# Exploring a nanobody interface on Arp2/3 subunit 3

The target is subunit 3 of the actin-related protein 2/3 complex, which builds branched actin networks, here from Rhabditida nematodes.

Target sequence: MPAYHSKFDTEIRVLPLGNTNMGKLPIRTNFKGPAPQTTQEDIIDEALNYFKPNIFFREFEIKGPADRTLIYLIFYITECLRKLQKSPNKIAGQKDLNALALSHLLPIPGENGFPLNSMYKAPQSKPDEDEMRAYLQQIRQELGVRLCELAFPDPQDRPSKWWLCFSRRRFMDKGLVGQGVNL

Starting nanobody: QVQLVETGGGLVQAGGSLRLSCAASGRTDDLFLMAWFRQAPGTEREFVALIFYDGITRYADSVKGRFVISRDNDKNMAYLQMNSLKSEDTAIYYCGALDIDDLPYIESLYDLSYWGQGTQVTVSS

In silico complex, binder last:
């Protein structure tokens, strides 16, 4: 079974976040942050579309800087789904995922708890670190909004079981938050 | 307890088309995904295509652009439209399905909950 890697690593020149090996991809968003803007399909669309087939891999070869951003977003989707387990409706889910997106407890490359420190370069200066935190927050905010559109086909009901069934699954047996830790 | 039955196999000339059907019966309310796999003589079973309950699809590289998987949740059917067939597509085609309750316990998509008995597709040159 082939893994699904980001097409952006082969279709465009991916600019890195600062001096790291993680891609700074354009996104379609109204959230403030450093991401370049686009009106086209973006890395967040890829993450949501590739999540279900990719979540089954225990090992995943990184093909480039856009893949590193895709992998981060897949990890983040798993955290979103854990949060959504207790959401009674879409409005509550949107509130819960917005709080998660703004959390200061989510690690970045180089910090204790980031699951793939051996494969990601840490930011080497405070300005690069600040840009990475702002970018990752921006993509988390946008992803949370789009995920709620998908996970709550009826906005008055709990999230779809077809998303929540992944709430205990860990991509590559790793996560952005330690097992059993709630944010 | 789900039973899967494939139909639509047969003999076709290279460049031709076939449509396979997979009918699911029994307790079908929780089928998270349906998939097509194939096995040629002397080879391992290989992934062809899958479709999730919500319509998201994935394909093996060898069939991308030629095959289209679809699903009718109301009829408990999955379909594989096979176009531009090649001799290397000759195989027994198996329908598989994953019960959502088995999802936490599988190690790969080869560990599907249910399998059909298969239907032969033969592509002649």
């Amino acid at each position: 079974m082939p893994a699904y890697h980001s097409k952006f690593d082969t279709e465009i020149r991916v600019l890195p976040l600062g001096n790291t090996n993680m891609g700074k991809l354009p996104i379609r968003t109204n959230f403030k942050g450093p991401a370049p803007q686009t009106t086209q399909e973006d890395i967040i669309d890829e993450a949501l579309n590739y999540f279900k087939p990719n979540i089954f891999f225990r090992e995943f070869e990184i093909k480039g800087p856009a893949d590193r951003t895709l992998i981060y977003l897949i990890f983040y989707i798993t955290e979103c789904l854990r949060k959504l387990q207790k959401s009674p409706n879409k409005i509550a889910g949107q509130k819960d995922l917005n709080a998660l997106a703004l959390s200061h407890l989510l690690p970045i490359p180089g910090e204790n708890g980031f699951p793939l420190n051996s494969m990601y370069k840490a930011p080497q200066s405070k300005p690069d670190e600040d840009e990475m935190r702002a970018y990752l927050q921006q993509i988390r905010q946008e992803l949370g909004v789009r995920l709620c559109e998908l996970a709550f086909p009826d906005p008055q009901d709990r999230p779809s079981k077809w998303w929540l069934c992944f709430s205990r699954r860990r991509f590559m047996d790793k996560g952005l938050v330690g097992q059993g830790v709630n944010l | 307890q789900v039973q899967l039955v494939e139909t639509g196999g047969g003999l076709v000339q290279a460049g031709g088309s076939l449509r396979l059907s997979c009918a699911a019966s029994g307790r079908t309310d929780d089928l998270f995904l349906m998939a097509w796999f194939r096995q040629a003589p002397g080879t391992e079973r290989e992934f062809v295509a899958l479709i999730f309950y919500d319509g998201i699809t994935r394909y093996a590289d060898s069939v991308k652009g030629r095959f289209v998987i679809s699903r009718d949740n109301d009829k408990n059917m999955a379909y594989l439209q096979m176009n531009s067939l090649k001799s290397e597509d000759t195989a027994i085609y198996y329908c598989g399905a994953l019960d959502i309750d088995d999802l936490p316990y599988i190690e790969s998509l080869y560990d599907l909950s249910y399998w059909g008995q298969g239907t032969q597709v033969t592509v002649s040159s």

The site combines the target's N-terminus (Met1, Pro2, Tyr4), a stretch from Leu48 to Arg58 and another from Lys161 to Arg169, both largely helical. Numbering is sequential along each chain, with no antibody scheme.

All structures and binding effects here are computed, not measured. Each step mutates the parent, the best design so far.

## 1. L109I

Problem: Binder Leu109, in CDR3, rests against target Met1 and Phe56. What does L109I do?

Solution: The mutation is predicted to be tolerated, and the parent stays. Isoleucine reaches the same partners, suggesting that either shape suits this hydrophobic patch.

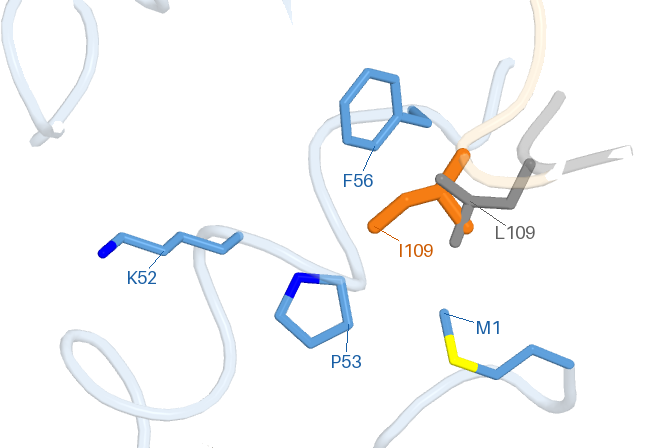
L109I near target Met1 and Phe56, with the old side chain gray, the new one orange and target residues blue. Each close-up shows one of several predicted models, with close polar atoms joined by dashes; the discussion ignores those that don't recur across predictions.

## 2. D30N

Problem: Binder Asp30, in CDR1, forms a salt bridge with target Lys161. How does the neutral D30N compare?

Solution: Predicted affinity is about the same, so the parent remains. Asparagine hydrogen-bonds to Lys161, apparently an adequate substitute.

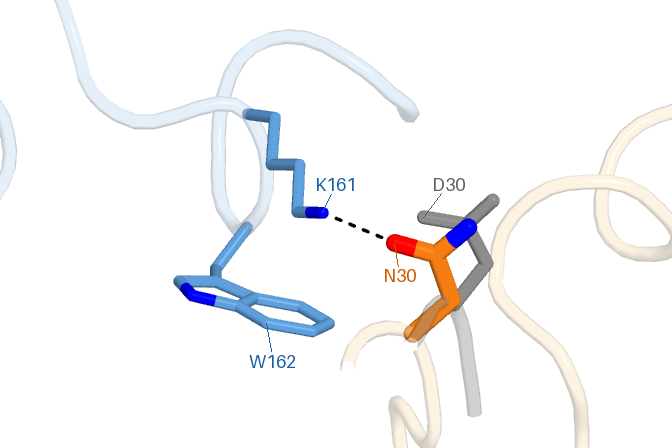
D30N beside target Lys161 and Trp162.

## 3. L50M, Y53G, D54S

Problem: In the binder's CDR2, Leu50 touches target Met1, Tyr53 lies against Trp162, and Asp54 pairs with Lys52. What follows from L50M, Y53G and D54S?

Solution: Predicted binding is far weaker, and the mutations are dropped. No reliable pose emerges. Losing a ring and a charge together may be costly, but the effects cannot be separated.

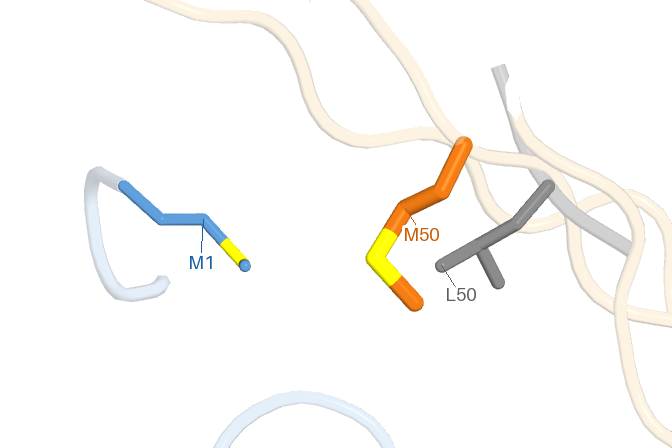
L50M with target Met1.

## 4. R58H, I100E, I106A

Problem: Binder Arg58 contacts target Tyr4, Asn49, Tyr50 and Pro53, hydrogen-bonding to the Asn49 backbone. In CDR3, Ile100 meets target Lys161, Trp162 and Cys165, while Ile106 covers Phe56. How do R58H, I100E and I106A fare?

Solution: Predicted affinity hardly moves, and the parent stands. Histidine preserves arginine's contacts. Glu100 loses Cys165 but gains a salt bridge with Lys161, and Ala106 loses Phe56 while keeping a backbone hydrogen bond to target Arg169. Gains and losses may cancel.

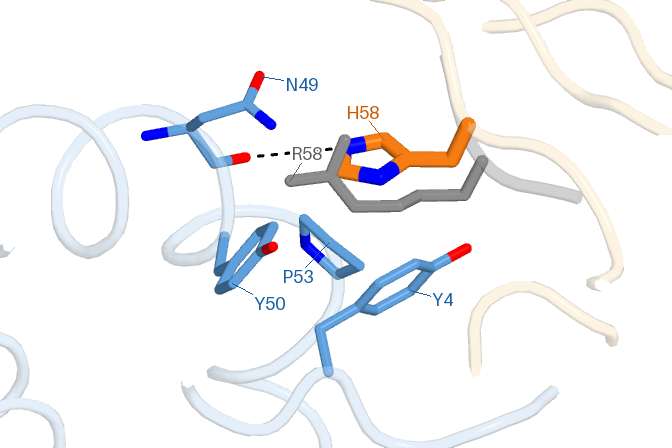
R58H among target Tyr4, Asn49, Tyr50 and Pro53.

## 5. D29K, Y53L, R58K

Problem: Binder Asp29 grazes target Lys161 and Trp162, Tyr53 leans on Trp162, and Arg58 spans Tyr4 to Pro53. What about D29K, Y53L and R58K?

Solution: The set is predicted to weaken binding and is discarded. Its pose is too uncertain to interpret, though placing lysine near target Lys161 could create repulsion.

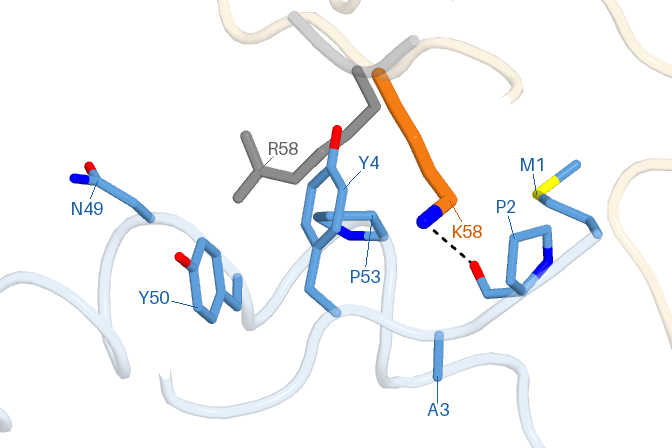
R58K near target Tyr4, Asn49, Tyr50 and Pro53.

## 6. F52Y

Problem: Binder Phe52, in CDR2, sits against target Lys52 and Pro53. What happens when F52Y adds a hydroxyl?

Solution: Predicted affinity increases greatly, making this the new parent. Tyrosine keeps Lys52 but leaves Pro53. Binder Phe32 shifts from target Cys165 to Lys52, Tyr110 reaches Met1, and the Asp54 salt bridge disappears. These contacts do not readily explain so large a gain.

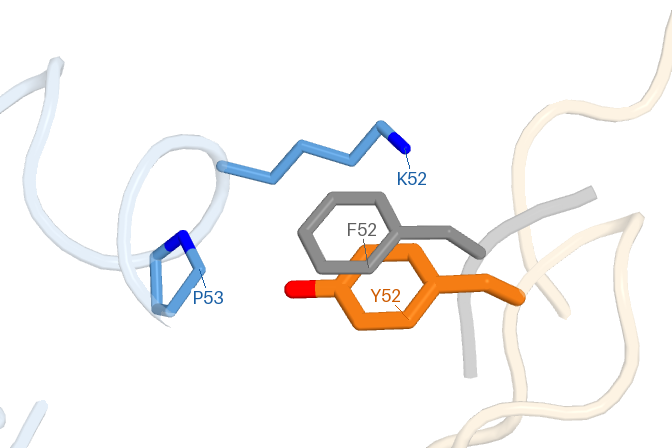
F52Y beside target Lys52 and Pro53.

## 7. Y53R

Problem: In this parent, binder Tyr53 touches target Trp162 and Lys52, also hydrogen-bonding to the latter. What does Y53R bring?

Solution: It is predicted to be very damaging and is not kept. Arginine still reaches Trp162 but loses Lys52, although binder Asp54 regains its salt bridge. A flexible cation is probably a poor replacement for a ring lying between tryptophan and lysine.

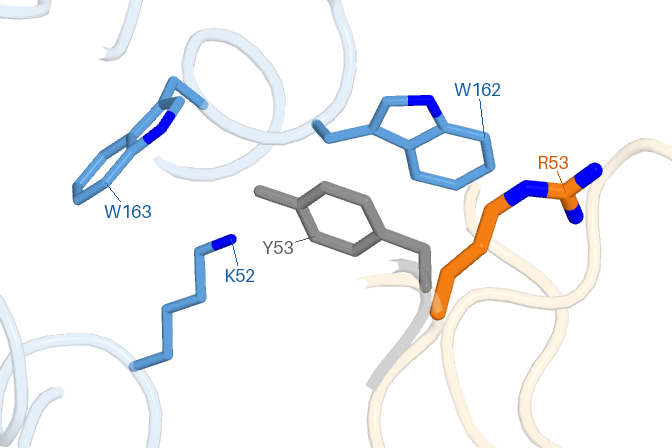
Y53R with target Lys52, Trp162 and Trp163.

## 8. D30T, L31V, Y52F

Problem: Binder Asp30 pairs with target Lys161, Leu31 brushes Trp162, and Tyr52 contacts Lys52. Where do D30T, L31V and Y52F lead?

Solution: Predicted binding is weaker, so the parent holds. Phe52 recovers target Pro53, Val31 stays peripheral, and Thr30 loses Lys161. Undoing step 6 may account for the decline, as may the missing polar contact.

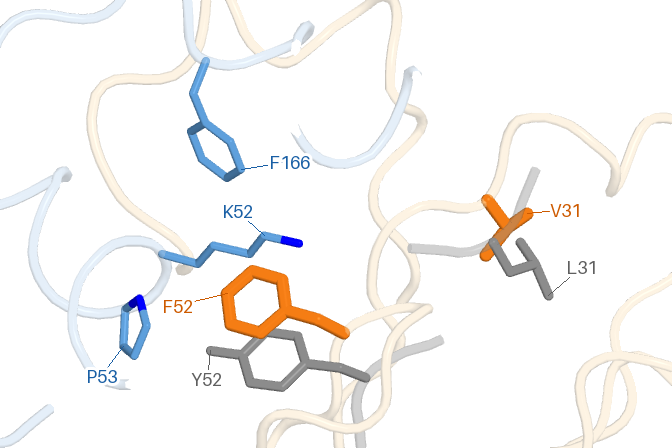
Y52F and L31V, shown with target Lys52, Pro53 and Phe166.

## 9. D30E, Y52T, D54L

Problem: Binder Asp30 bridges to target Lys161, while Tyr52 rests on Lys52 and Asp54 only skims it. How do D30E, Y52T and D54L perform?

Solution: Predicted affinity decreases sharply, and all are set aside. The model finds no trustworthy arrangement. Threonine may be too small to replace the ring, but it is not tested alone.

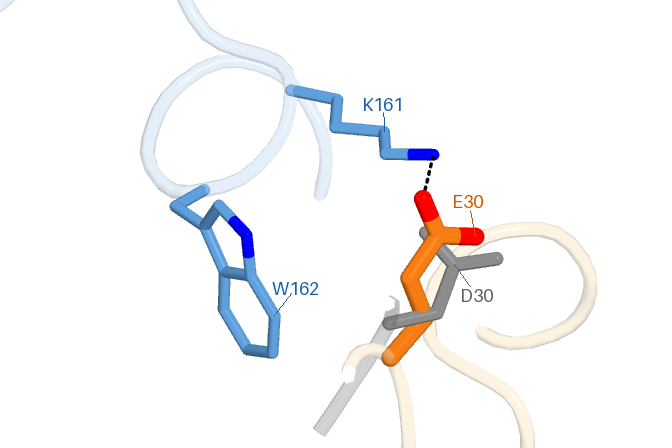
D30E near target Lys161 and Trp162.

## 10. D30N, F32L, R58Y

Problem: Binder Asp30 pairs with target Lys161, and Phe32 touches Lys52, Trp162 and Phe166. Binder Arg58 contacts target Tyr4 and the Asn49 backbone. What comes of D30N, F32L and R58Y?

Solution: The combination is predicted to strengthen binding and becomes the parent. Asn30 hydrogen-bonds to Lys161, and Leu32 settles against Trp162, Cys165 and Phe166. Tyr58 keeps the Asn49 bond and adds packing with Asn49 and Pro53. Binder Phe47 also gains target Met1 and Pro2. D30N was neutral earlier, so improved packing is a plausible, unisolated cause.

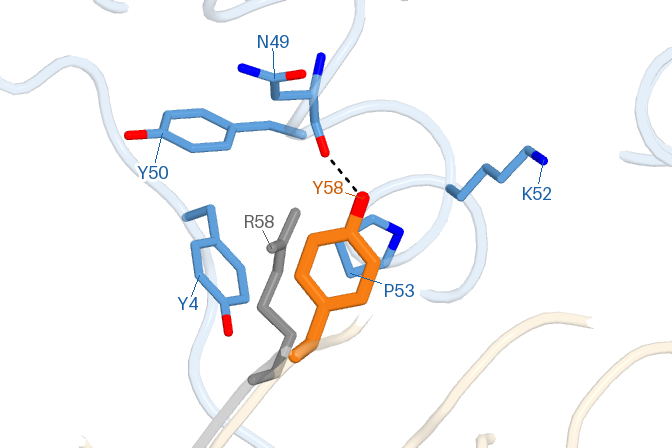
R58Y among target Tyr4, Asn49, Tyr50 and Pro53.

## 11. L31V, L32I, D54W

Problem: Binder Leu31 lightly touches target Trp162, Leu32 meets Trp162, Cys165 and Phe166, and Asp54 again pairs with Lys52. What is the effect of L31V, L32I and D54W?

Solution: Predicted binding is much weaker, leaving the parent in place. Val31 remains marginal, Ile32 loses Cys165, and Trp54 trades the salt bridge for packing against Lys52 and Trp162. Binder Tyr52, Ile56 and Tyr58 also lose contacts, perhaps because the bulky indole displaces CDR2.

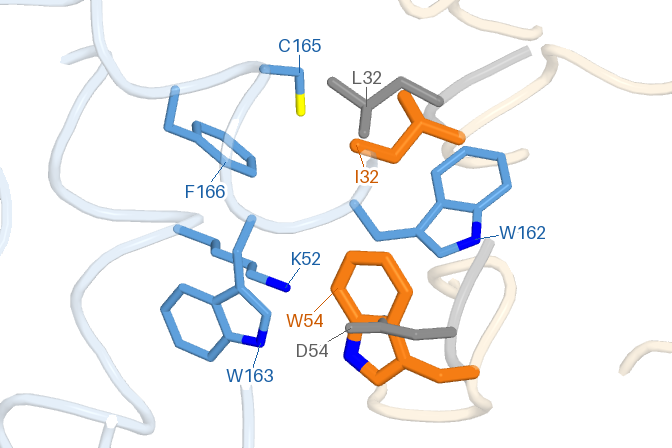
L32I and D54W with target Lys52, Trp162, Cys165 and Phe166.

## 12. D29N, D101Q, L109F

Problem: Binder Asp29 sits at the fringe of target Lys161 and Trp162, Asp101 grazes Arg168, and Leu109 contacts Met1 and Phe56. What do D29N, D101Q and L109F change?

Solution: Predicted affinity is essentially level, and the parent is retained. Asn29 makes a backbone hydrogen bond to Lys161, Gln101 has no lasting partner, and Phe109 keeps leucine's contacts. Position 109 appears to accept varied hydrophobic shapes.

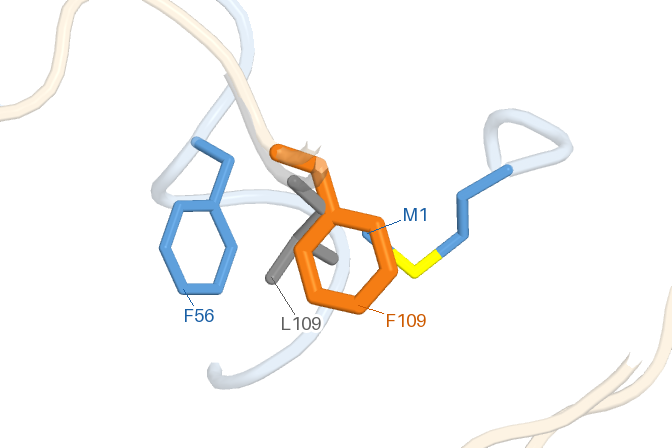
L109F beside target Met1 and Phe56.

## 13. Y52F, Y58N, L109I

Problem: Binder Tyr52 touches target Lys52 and Phe166, hydrogen-bonding to the Lys52 backbone. Tyr58 meets target Tyr4, Asn49 and Pro53, and Leu109 meets Met1 and Phe56. How do Y52F, Y58N and L109I play out?

Solution: Predicted affinity increases, and this design takes over as parent. Phe52 gives up the hydrogen bond but adds Pro53 and Phe56, while Ile109 keeps its partners. Asn58 lies against Met1 and Tyr4 and hydrogen-bonds to the Pro2 backbone. Binder Thr57 replaces Tyr59 in bonding to target Tyr4. The smaller residue at 58 may let CDR2 reseat, changing which ring suits position 52.

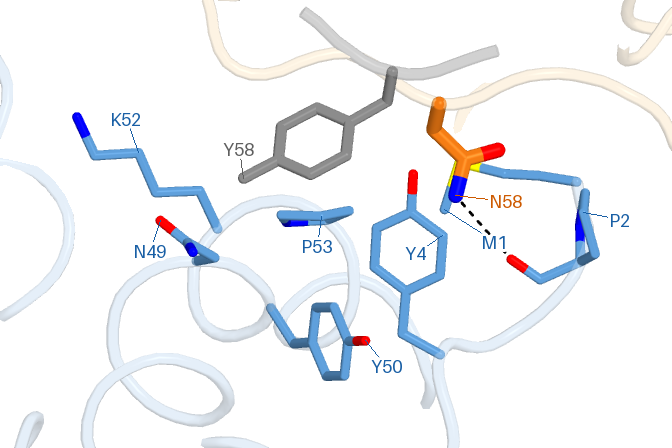
Y58N with target Met1, Pro2, Tyr4 and Asn49.

## 14. L32I, F52Y, Y59E

Problem: Binder Leu32 contacts target Trp162, Cys165 and Phe166. Phe52 touches target Lys52, Pro53, Phe56 and Phe166, while Tyr59 just reaches Pro2. What results from L32I, F52Y and Y59E?

Solution: The variant is inferior by the computed score and is not adopted. Ile32 and Tyr52 keep those partners, Tyr52 adds a hydrogen bond to the Lys52 backbone, and Glu59 stays peripheral. The contacts leave the decline unexplained.

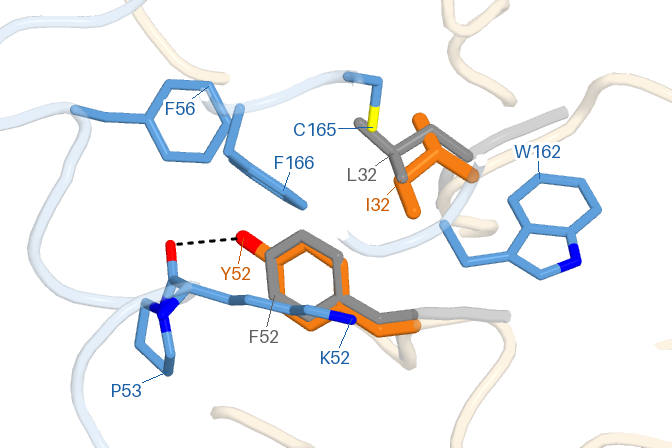
F52Y and L32I with target Lys52, Phe56, Trp162 and Phe166.

## 15. N58I

Problem: Binder Asn58 touches target Met1 and Tyr4 and hydrogen-bonds to the Pro2 backbone. How does the similarly sized, nonpolar N58I do?

Solution: Predicted binding is weaker, so asparagine stays. Isoleucine contacts Tyr4 and Pro53 but loses Met1 and the hydrogen bond, which its side chain cannot form. That loss likely matters.

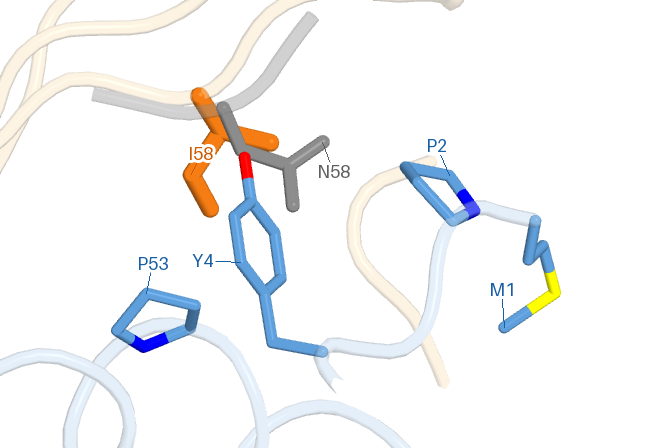
N58I near target Met1, Pro2, Tyr4 and Pro53.

## What this target wants

The best design comes from step 13 and differs from the start by D30N, F32L, R58N and L109I. Its modelled interface is confident, and its predicted binding is far stronger.

Final sequence: QVQLVETGGGLVQAGGSLRLSCAASGRTDNLLLMAWFRQAPGTEREFVALIFYDGITNYADSVKGRFVISRDNDKNMAYLQMNSLKSEDTAIYYCGALDIDDLPYIESIYDLSYWGQGTQVTVSS

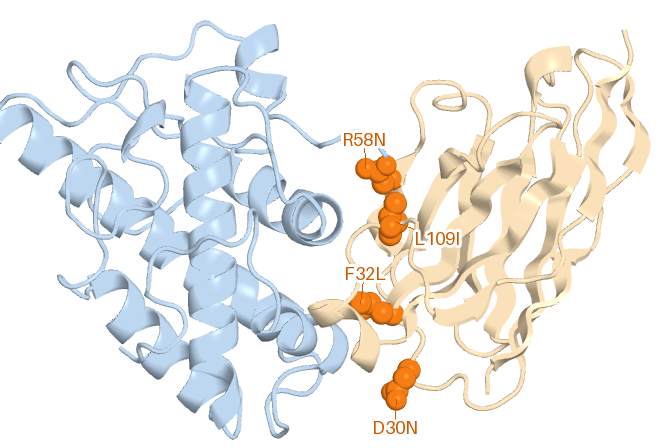
The final complex, with the target pale blue, the binder pale orange and side chains that differ from the start as orange spheres.

The predictions favor a hydrophobic center. Binder Leu32, Phe52, Ile100, Leu103, Ile106 and Ile109 together cover target Phe56, Trp162, Cys165 and Phe166. Both improving rings at binder position 52, tyrosine and phenylalanine, depend on their surroundings, while position 109 accepts leucine, isoleucine or phenylalanine. At binder position 53, the predictions favor tyrosine against target Trp162.

Around that center, they favor polar partners: binder Asp30 or Asn30 for target Lys161, Asp54 for target Lys52, and a side chain at 58 that can hydrogen-bond to the target backbone, with asparagine in the best design. CDR3 adds backbone hydrogen bonds to target Arg169 and a salt bridge from Glu107 to target Arg58, interactions whose value is not isolated.

The clearest binder substitutions to avoid are arginine at 53 and isoleucine at 58, each predicted to be damaging alone. Threonine at 52, isoleucine at 32 and replacements for Asp54 appear only in combinations with weaker predicted binding, so the case against each is less certain.